# Matching a helical minibinder to a bacterial cupin

The target, a bacterial cupin, posed a problem of mixed chemistry. Its strands presented aromatic and aliphatic side chains, while charged residues and exposed backbone groups lay among them and in the adjoining loops. A binder had to cover the nonpolar surface while offering partners to any polar groups it removed from water.

Target sequence: MAESKYGKYIVRGTNERLPSDKPGVRTRTLETEDWVIDEPHLSWKYISQPTKVIEEPLSNDFDGFLVFEGSDAGEPDEFEAEVEVSMGEEGELSIINTPSIICIPKGMVYGPVNFTRVNKPVIFCTISLAPK

Starting binder, 81 residues: NELEELAEEYIEEMDEESKSFPPEQKQIAEIIKEFMEFLKRIVEEYEELGKDTEELEEILINQAKILYRIFKRAIKAYNRL

In silico complex, binder last:
């Protein structure tokens, strides 16, 4: 079995609980396919159907994070989707099917990012540590 | 309102935690604090327009909780870079 070159950048599962997490919190998802938040340092999009959110490989001159979360704050372990994420110039494919965060060092090529299955809406979020 | 109280709680917690952060993790902390203020402003603007804010607040509270969790994870995961 080949050892993953990029696995060390991927954090799968819920590794952090917040004091304010509460089971059963009712949620309202936005019923739009547009980006909910689209700012230089933070983007946030609800994904309700299979779609490619990043279509081509790219890299940045800053560090960042790709974040995959369920849409219900009260169910932190829920992620009813499957995502294919390519990392590196090699395009090494990683499968995301649980809440996850992927660390993207500056200069690292990543993408495409393709949601191949979406059974319930989920959130795709990016954090970019670009200079102000 | 409930969003304002939650956002202020998150900002205060992040202020305290970030005192010990290295510079790059402080940047992550500043981003989330700025965004919590932004969420509060969205509701304030709706109220100034005389619109019903109840449904908007429920949605933004959910988003604020998820967003704060995301940033706490990013701060921790930064050591993986």
């Amino acid at each position: 079995m080949a050892e993953s070159k990029y696995g060390k950048y991927i954090v799968r599962g819920t590794n952090e609980r917040l004091p304010s997490d509460k089971p059963g919190v009712r949620t309202r998802t936005l019923e739009t396919e547009d980006w909910v938040i689209d700012e230089p340092h933070l983007s946030w999009k609800y994904i309700s159907q299979p779609t490619k959110v990043i279509e081509e490989p790219l890299s940045n001159d800053f560090d960042g994070f790709l974040v995959f979360e369920g849409s219900d704050a009260g169910e932190p372990d829920e992620f009813e989707a499957e995502v294919e994420v390519s990392m590196g110039e090699e395009g090494e494919l990683s499968i995301i099917n649980t809440p996850s965060i992927i660390c993207i060092p500056k200069g690292m090529v990543y993408g495409p990012v393709n949601f191949t299955r979406v059974n319930k809406p989920v959130i795709f979020c990016t954090i970019s540590l670009a200079p102000k | 309102n409930e969003l304002e109280e939650l956002a202020e709680e998150y900002i205060e917690e992040m202020d305290e935690e970030s005192k010990s952060f290295p510079p790059e993790q402080k940047q992550i902390a500043e981003i989330i604090k700025e965004f919590m203020e932004f969420l509060k402003r969205i509701v304030e603007e709706y109220e100034e327009l005389g619109k019903d804010t109840e449904e908007l607040e429920e949605i933004l509270i959910n988003q604020a909780k998820i967003l704060y969790r995301i940033f706490k994870r990013a701060i921790k995961a930064y050591n993986r870079l």

In the starting design, helix 3 supplied most of the interface, reaching target Trp44, Phe65, Val67 and Glu69. Helix 2 lay against target Ile37, Leu42 and Leu129. In each round, a script made substitutions in the current lead, the best design up to that point. Every structure described here, and every gain, loss or lack of change, was computed rather than measured.

## Round 1: Glu58→Ile, Ile66→Thr, Tyr78→Gln

These substitutions sharply reduced predicted binding, and the variant had no reliable placement. Binder Glu58 had paired with target Arg28, Ile66 had rested against target Trp44 and Ile123, and Tyr78 had covered target Phe65 and Leu129. Removing a charge while making two packing residues smaller and more polar probably weakened several regions at once.

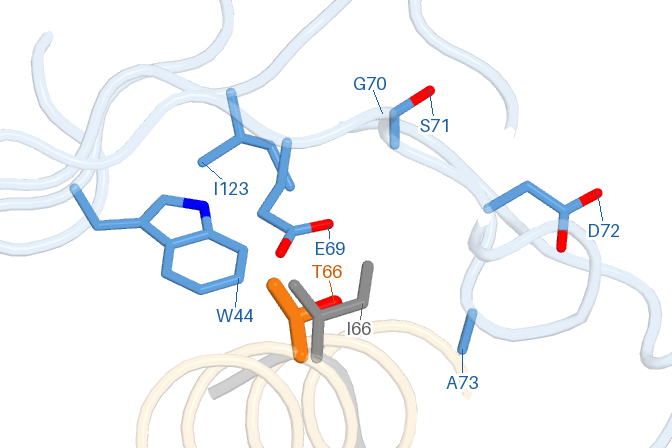
Ile66→Thr overlaid on the earlier pose, with the old side chain gray, the new one orange, and target residues including Trp44 and Ile123 blue. These views use one predicted model apiece and draw its polar contacts as dashes; the text counts only contacts that most of the models share.

## Round 2: Asn62→Lys, Ala77→Gly

The pair was predicted to be strongly deleterious, leaving the binding mode uncertain. Binder Asn62 had hydrogen-bonded to the backbone of target Ser71 and Ala73, a geometry that a long lysine might not reproduce. Binder Ala77 had only grazed the target, although glycine could have destabilized its helix.

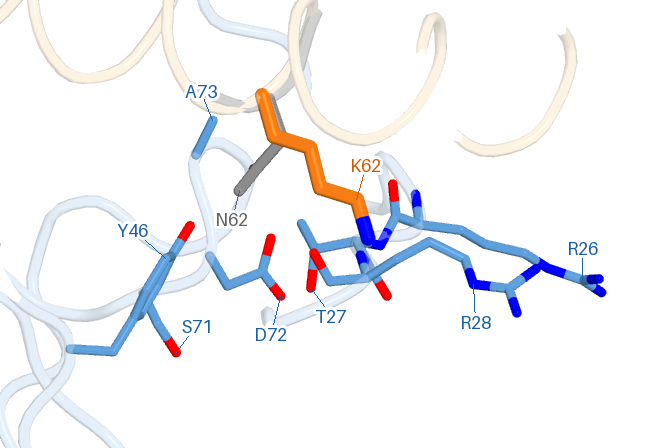
Asn62→Lys overlaid on the earlier pose, near target Thr27, Ser71 and Ala73.

## Round 3: Ile70→Met, Phe71→Tyr, Ala74→Pro

Predicted affinity decreased steeply, and no dependable complex emerged. The original residues had covered nonpolar strand positions, including target Leu42, Phe65, Val67 and Ile127. Proline, which cannot donate a helical backbone hydrogen bond, was a plausible culprit, but its effect was not isolated.

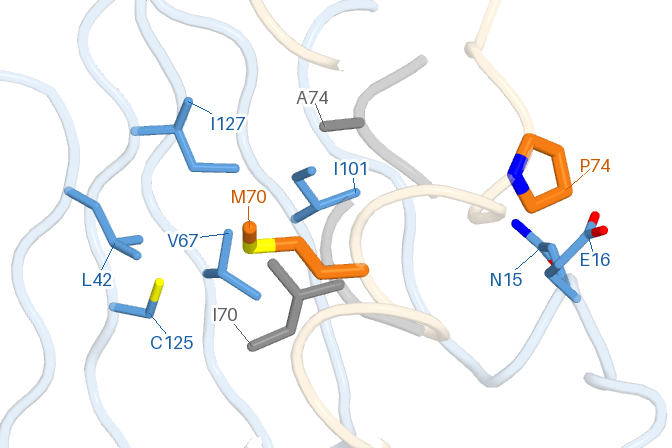
Ile70→Met and Ala74→Pro overlaid on the earlier pose, near target Val67, Cys125 and Ile127.

## Round 4: Gln63→Asn, Arg73→Leu

Predicted binding was essentially unchanged, and the starting design remained the current lead. The shorter amide of binder Asn63 still met target Trp44 and hydrogen-bonded to target Tyr46. Binder Leu73 kept contact with target Thr14 but gave up the salt bridge to target Glu69, suggesting that this bridge was dispensable here.

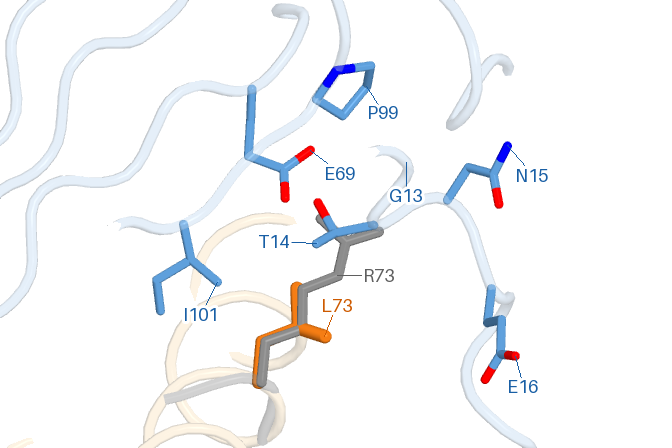
Arg73→Leu beside target Thr14 and Glu69.

## Round 5: Leu6→Gln, Ile28→Leu, Ile70→Tyr

This variant underperformed badly in silico and could not be placed with confidence. Binder Leu6 had been peripheral, whereas Ile28 had contacted target Phe65 and Leu129, and Ile70 had fitted against target Val67, Glu69 and Cys125. Tyrosine may have been too bulky for that last space.

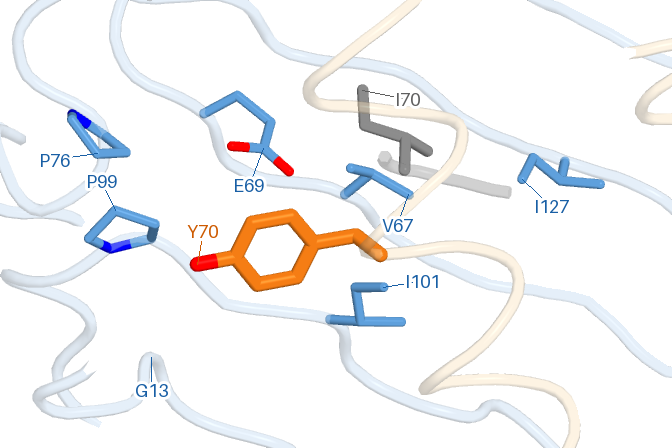
Ile70→Tyr with target Val67, Glu69 and Ile101.

## Round 6: Glu55→Arg, Lys65→Arg, Ile70→Ser

The combination was predicted to weaken binding. Binder Arg65 gained a salt bridge to target Asp21, and Ser70 a hydrogen bond to target Glu69. These apparently failed to offset the lost isoleucine packing and the charge reversal at binder position 55, which replaced a salt bridge to target Arg28 with neighboring positive charges.

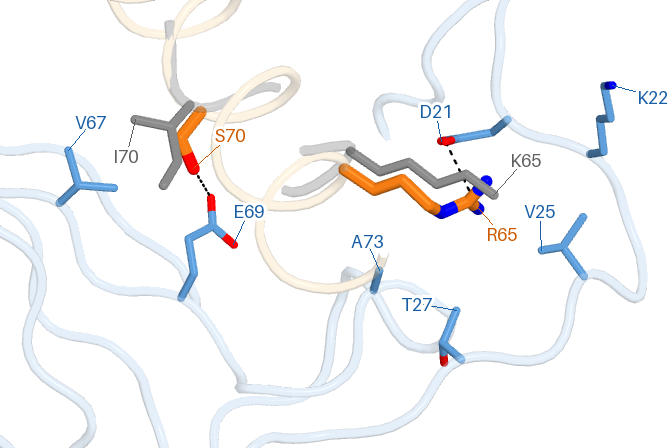
Ile70→Ser and Lys65→Arg with target Asp21, Val67 and Glu69.

## Round 7: Ile31→Val, Leu81→Lys

A large decrease in predicted affinity followed, with no trustworthy pose. Binder Ile31 had touched target His41, and the terminal Leu81 had nestled against target Phe65, Cys103 and Pro105. A charged lysine probably suited that largely nonpolar patch poorly, though the shorter valine could also have contributed.

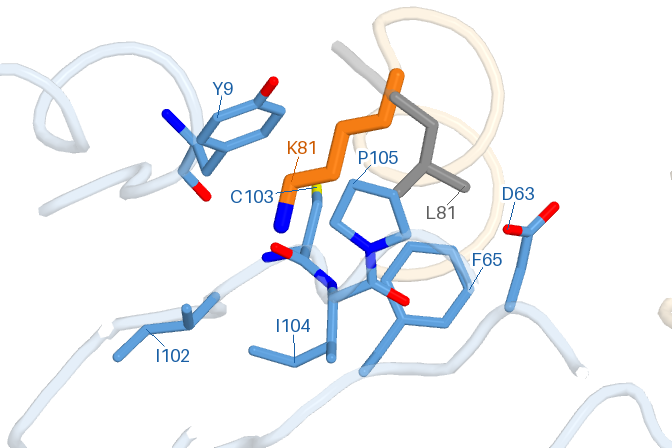
Leu81→Lys overlaid on the earlier pose, near target Phe65, Cys103 and Pro105.

## Round 8: Gln27→Asn, Arg69→Glu

Predicted binding was greatly reduced. Binder Gln27 had reached the backbone of target Ala130, while Arg69 had lain against target Leu18 and paired with target Asp21. Neither replacement held a persistent contact. Asparagine was presumably too short, and glutamate may have been repelled by the target's nearby carboxylates.

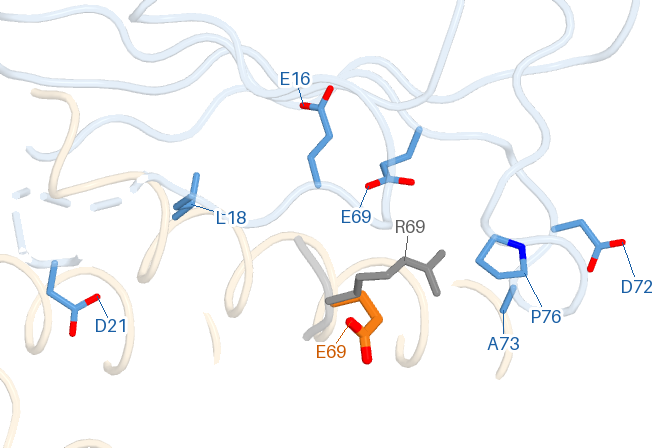
Binder Arg69→Glu with target Leu18, Asp21 and Glu69.

## Round 9: Glu34→Lys, Glu55→Tyr

These substitutions were predicted to be highly deleterious, and the binder's position became uncertain. Binder Glu34 had lacked a lasting target contact, while Glu55 had paired with target Arg28. Tyrosine could not preserve that salt bridge, but the contacts did not clearly explain so large a loss.

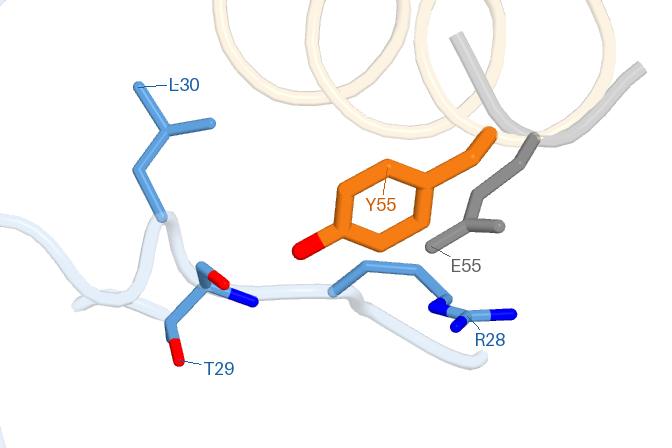
Glu55→Tyr overlaid on the earlier pose, near target Arg28, Thr29 and Leu30.

## Round 10: Arg69→Tyr, Ala74→Val, Arg80→Ile

In silico, the variant underperformed by a wide margin. Each replacement found new packing: binder Tyr69 with target Glu16, Val74 with target Ile127, and Ile80 with target Tyr9 and Cys103. However, Arg69's salt bridge to target Asp21 disappeared, as did Arg80's hydrogen bonds to the backbone of target Lys8 and Ile10. The added packing seemed a poor exchange for those polar interactions.

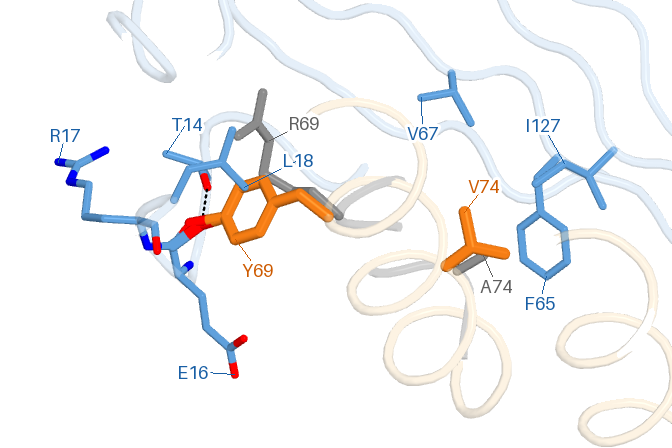
Arg69→Tyr and Ala74→Val with target Glu16, Leu18, Phe65 and Ile127.

## Round 11: Tyr10→Asp, Ile28→Val, Ile66→Tyr

Predicted affinity fell markedly, and no convincing pose remained. Binder Tyr10 had hydrogen-bonded to target Ser20, and Ile28 had met target Phe65. Shortening both may have cost contact, while tyrosine may have crowded the space that binder Ile66 had filled beside target Trp44 and Ala73.

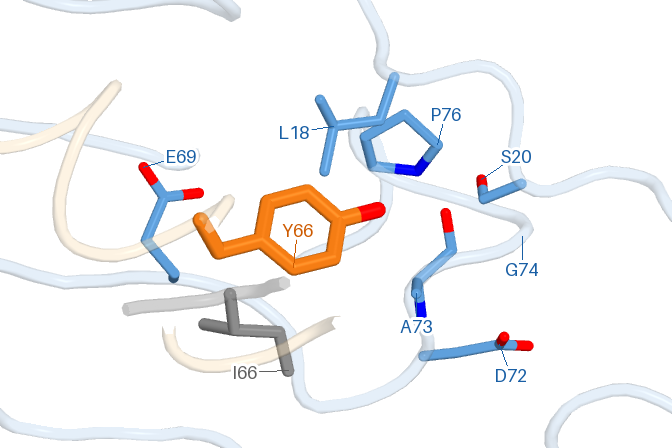
Ile66→Tyr with target Leu18, Glu69 and Ala73.

## Round 12: Phe38→Lys, Asp52→Ser

Predicted binding improved, and both substitutions were carried forward in the current lead. Binder Phe38 had made no lasting target contact, whereas Lys38 formed a salt bridge with target Glu39. Binder position 52, in a loop, had no steady target partner before or after. The new charge pair was therefore the likelier explanation, although neither substitution was tested alone.

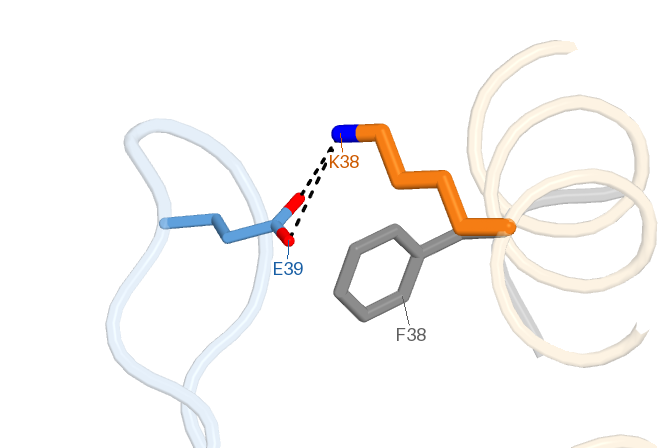
Phe38→Lys beside target Glu39.

## Round 13: Ile31→Ser, Arg73→Gln

Relative to the current lead, predicted affinity decreased. Binder Ser31 only brushed target His41, against which isoleucine had packed. Binder Gln73 replaced the salt bridge to target Glu69 with a hydrogen bond. Because losing that bridge had been tolerated in round 4, reduced packing at position 31 seemed the more probable cause.

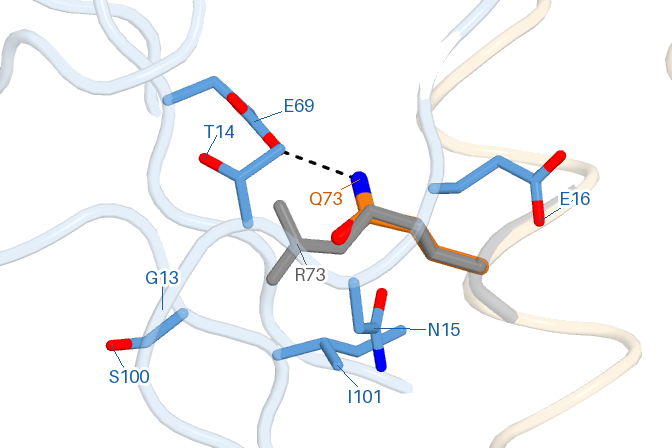
Arg73→Gln with target Gly13, Glu16 and Glu69.

## Round 14: Glu55→Tyr, Leu60→Ile, Leu81→Asn

This set was predicted to weaken binding severely. The binder shifted on the target: Tyr55 did not engage target Arg28, Ile60 scarcely reached target Trp35, and Asn81 left the patch around target Cys103. As in round 7, a polar terminal residue accompanied a large loss, consistent with Leu81 acting as a nonpolar anchor.

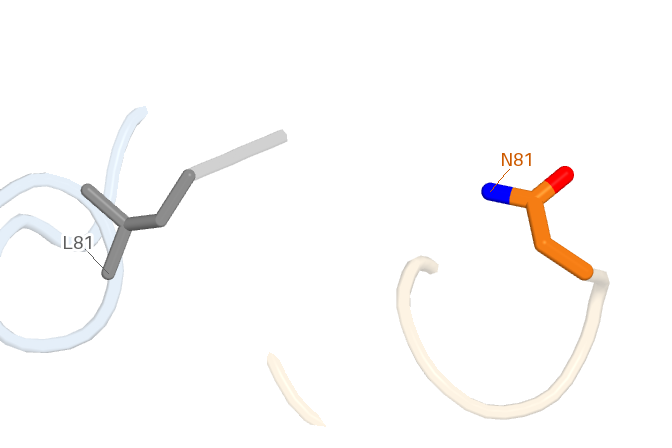
Leu81→Asn with the old binder overlaid on the new pose, where no target residue was close enough to draw.

## Round 15: Arg69→Lys, Ile70→Ala, Phe71→Arg

Predicted binding dropped substantially. Binder Lys69 preserved the salt bridge to target Asp21, but Ala70 lost the packing against target Val67 and Cys125, and Arg71 abandoned phenylalanine's contacts with target Leu42 and Ile127. Poorer coverage of the nonpolar strands offered the simplest interpretation.

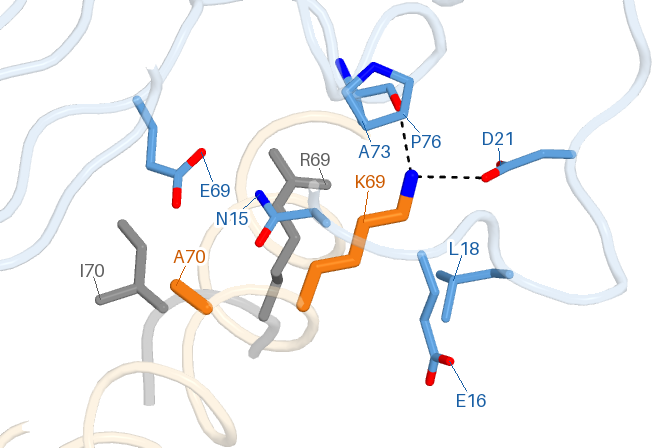
Arg69→Lys and Ile70→Ala with target Leu18, Asp21 and Glu69.

## Round 16: Glu55→Gln, Arg69→Lys, Arg73→Tyr

Together these substitutions were predicted to be neutral, and they were not retained. Binder Lys69 paired with target Glu69, while Tyr73 lay against target Thr14 and hydrogen-bonded to the backbone of target Glu16. Binder Gln55 lost the salt bridge to target Arg28, suggesting that this bridge alone did not account for the declines in rounds 9 and 14.

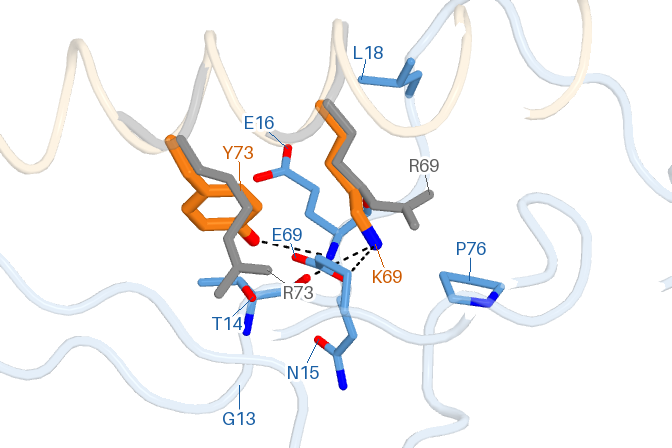
Arg69→Lys and Arg73→Tyr with target Thr14, Glu16, Leu18 and Glu69.

## Round 17: Glu24→Arg, Phe35→Gln, Glu58→Lys

This variant outperformed the current lead in silico and replaced it. Binder Arg24 gained contact with target Leu129, and Gln35 kept phenylalanine's packing partners, target Ile37 and Leu42. Binder Lys58 gave up the salt bridge to target Arg28, while the unchanged Arg73 gained contacts with target Pro99 and Ser100. The new contacts, or a more positive binder facing several acidic residues, may have outweighed the losses, but no single substitution could be credited.

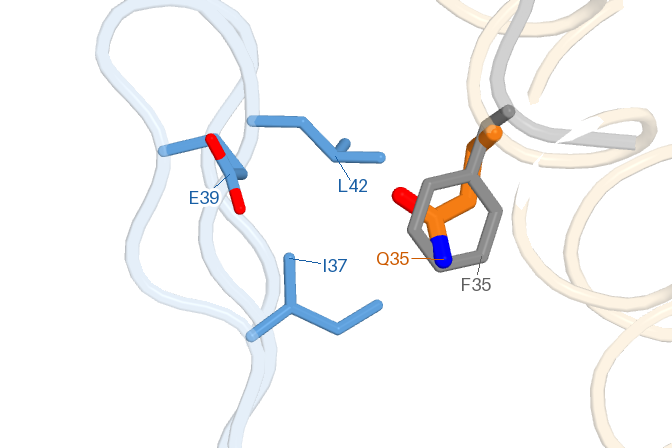
Phe35→Gln with target Ile37, Glu39 and Leu42.

## Round 18: Glu30→Val, Gln35→Phe, Leu60→Asp

Predicted affinity decreased greatly, so the current lead stood. Binder position 30 still had no persistent target contact, and the restored Phe35 met target Ile37 and Leu42 as in earlier leads. Suspicion therefore fell on binder Asp60, which lost leucine's contact with target Trp35 and put a charge at a formerly nonpolar position.

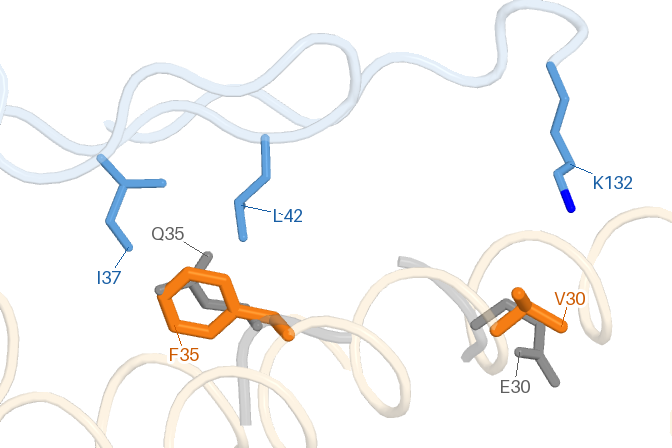
Gln35→Phe and Glu30→Val with target Ile37, Leu42 and Lys132.

## The final design

The best design came from round 17 and combined Glu24→Arg, Phe35→Gln, Phe38→Lys, Asp52→Ser and Glu58→Lys. It far outperformed the starting design in silico, and its interface was predicted with confidence.

Final sequence: NELEELAEEYIEEMDEESKSFPPRQKQIAEIIKEQMEKLKRIVEEYEELGKSTEELEKILINQAKILYRIFKRAIKAYNRL

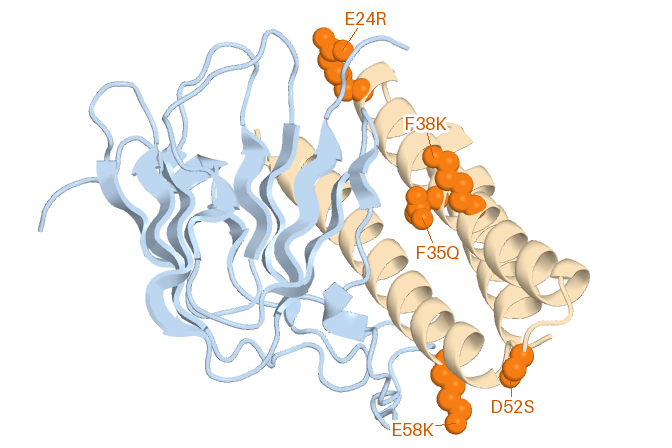
The final complex, with the target pale blue, the binder pale orange and side chains that differed from the start shown as orange spheres.

## What the target asked of a binder

The predictions favored a closely fitted nonpolar center on helix 3, with binder Ile66 and Leu67 against target Trp44 and Ile70 against target Val67 and Cys125. Further out, binder Ile28, Ala74 and Tyr78 covered target Phe65, Ile31 met target His41, Leu60 met target Trp35, and Leu81 reached target Cys103.

Around this packing, they favored polar side chains with specific partners: binder Lys38 for target Glu39, a positive residue at binder position 69 for target Asp21 or Glu69, and the amides of binder Gln27 and Asn62 for the target backbone. Binder positions 35, 63 and 73 admitted alternatives, and the salt bridges to target Arg28 appeared individually expendable.

Because substitutions always came in groups, preferences at single positions remained inferences. With that caution, the predictions argued against resizing binder Ile66 or Ile70, placing polar residues at positions 31, 60 or 81, reversing the charge at position 69, or introducing proline or glycine into helix 3.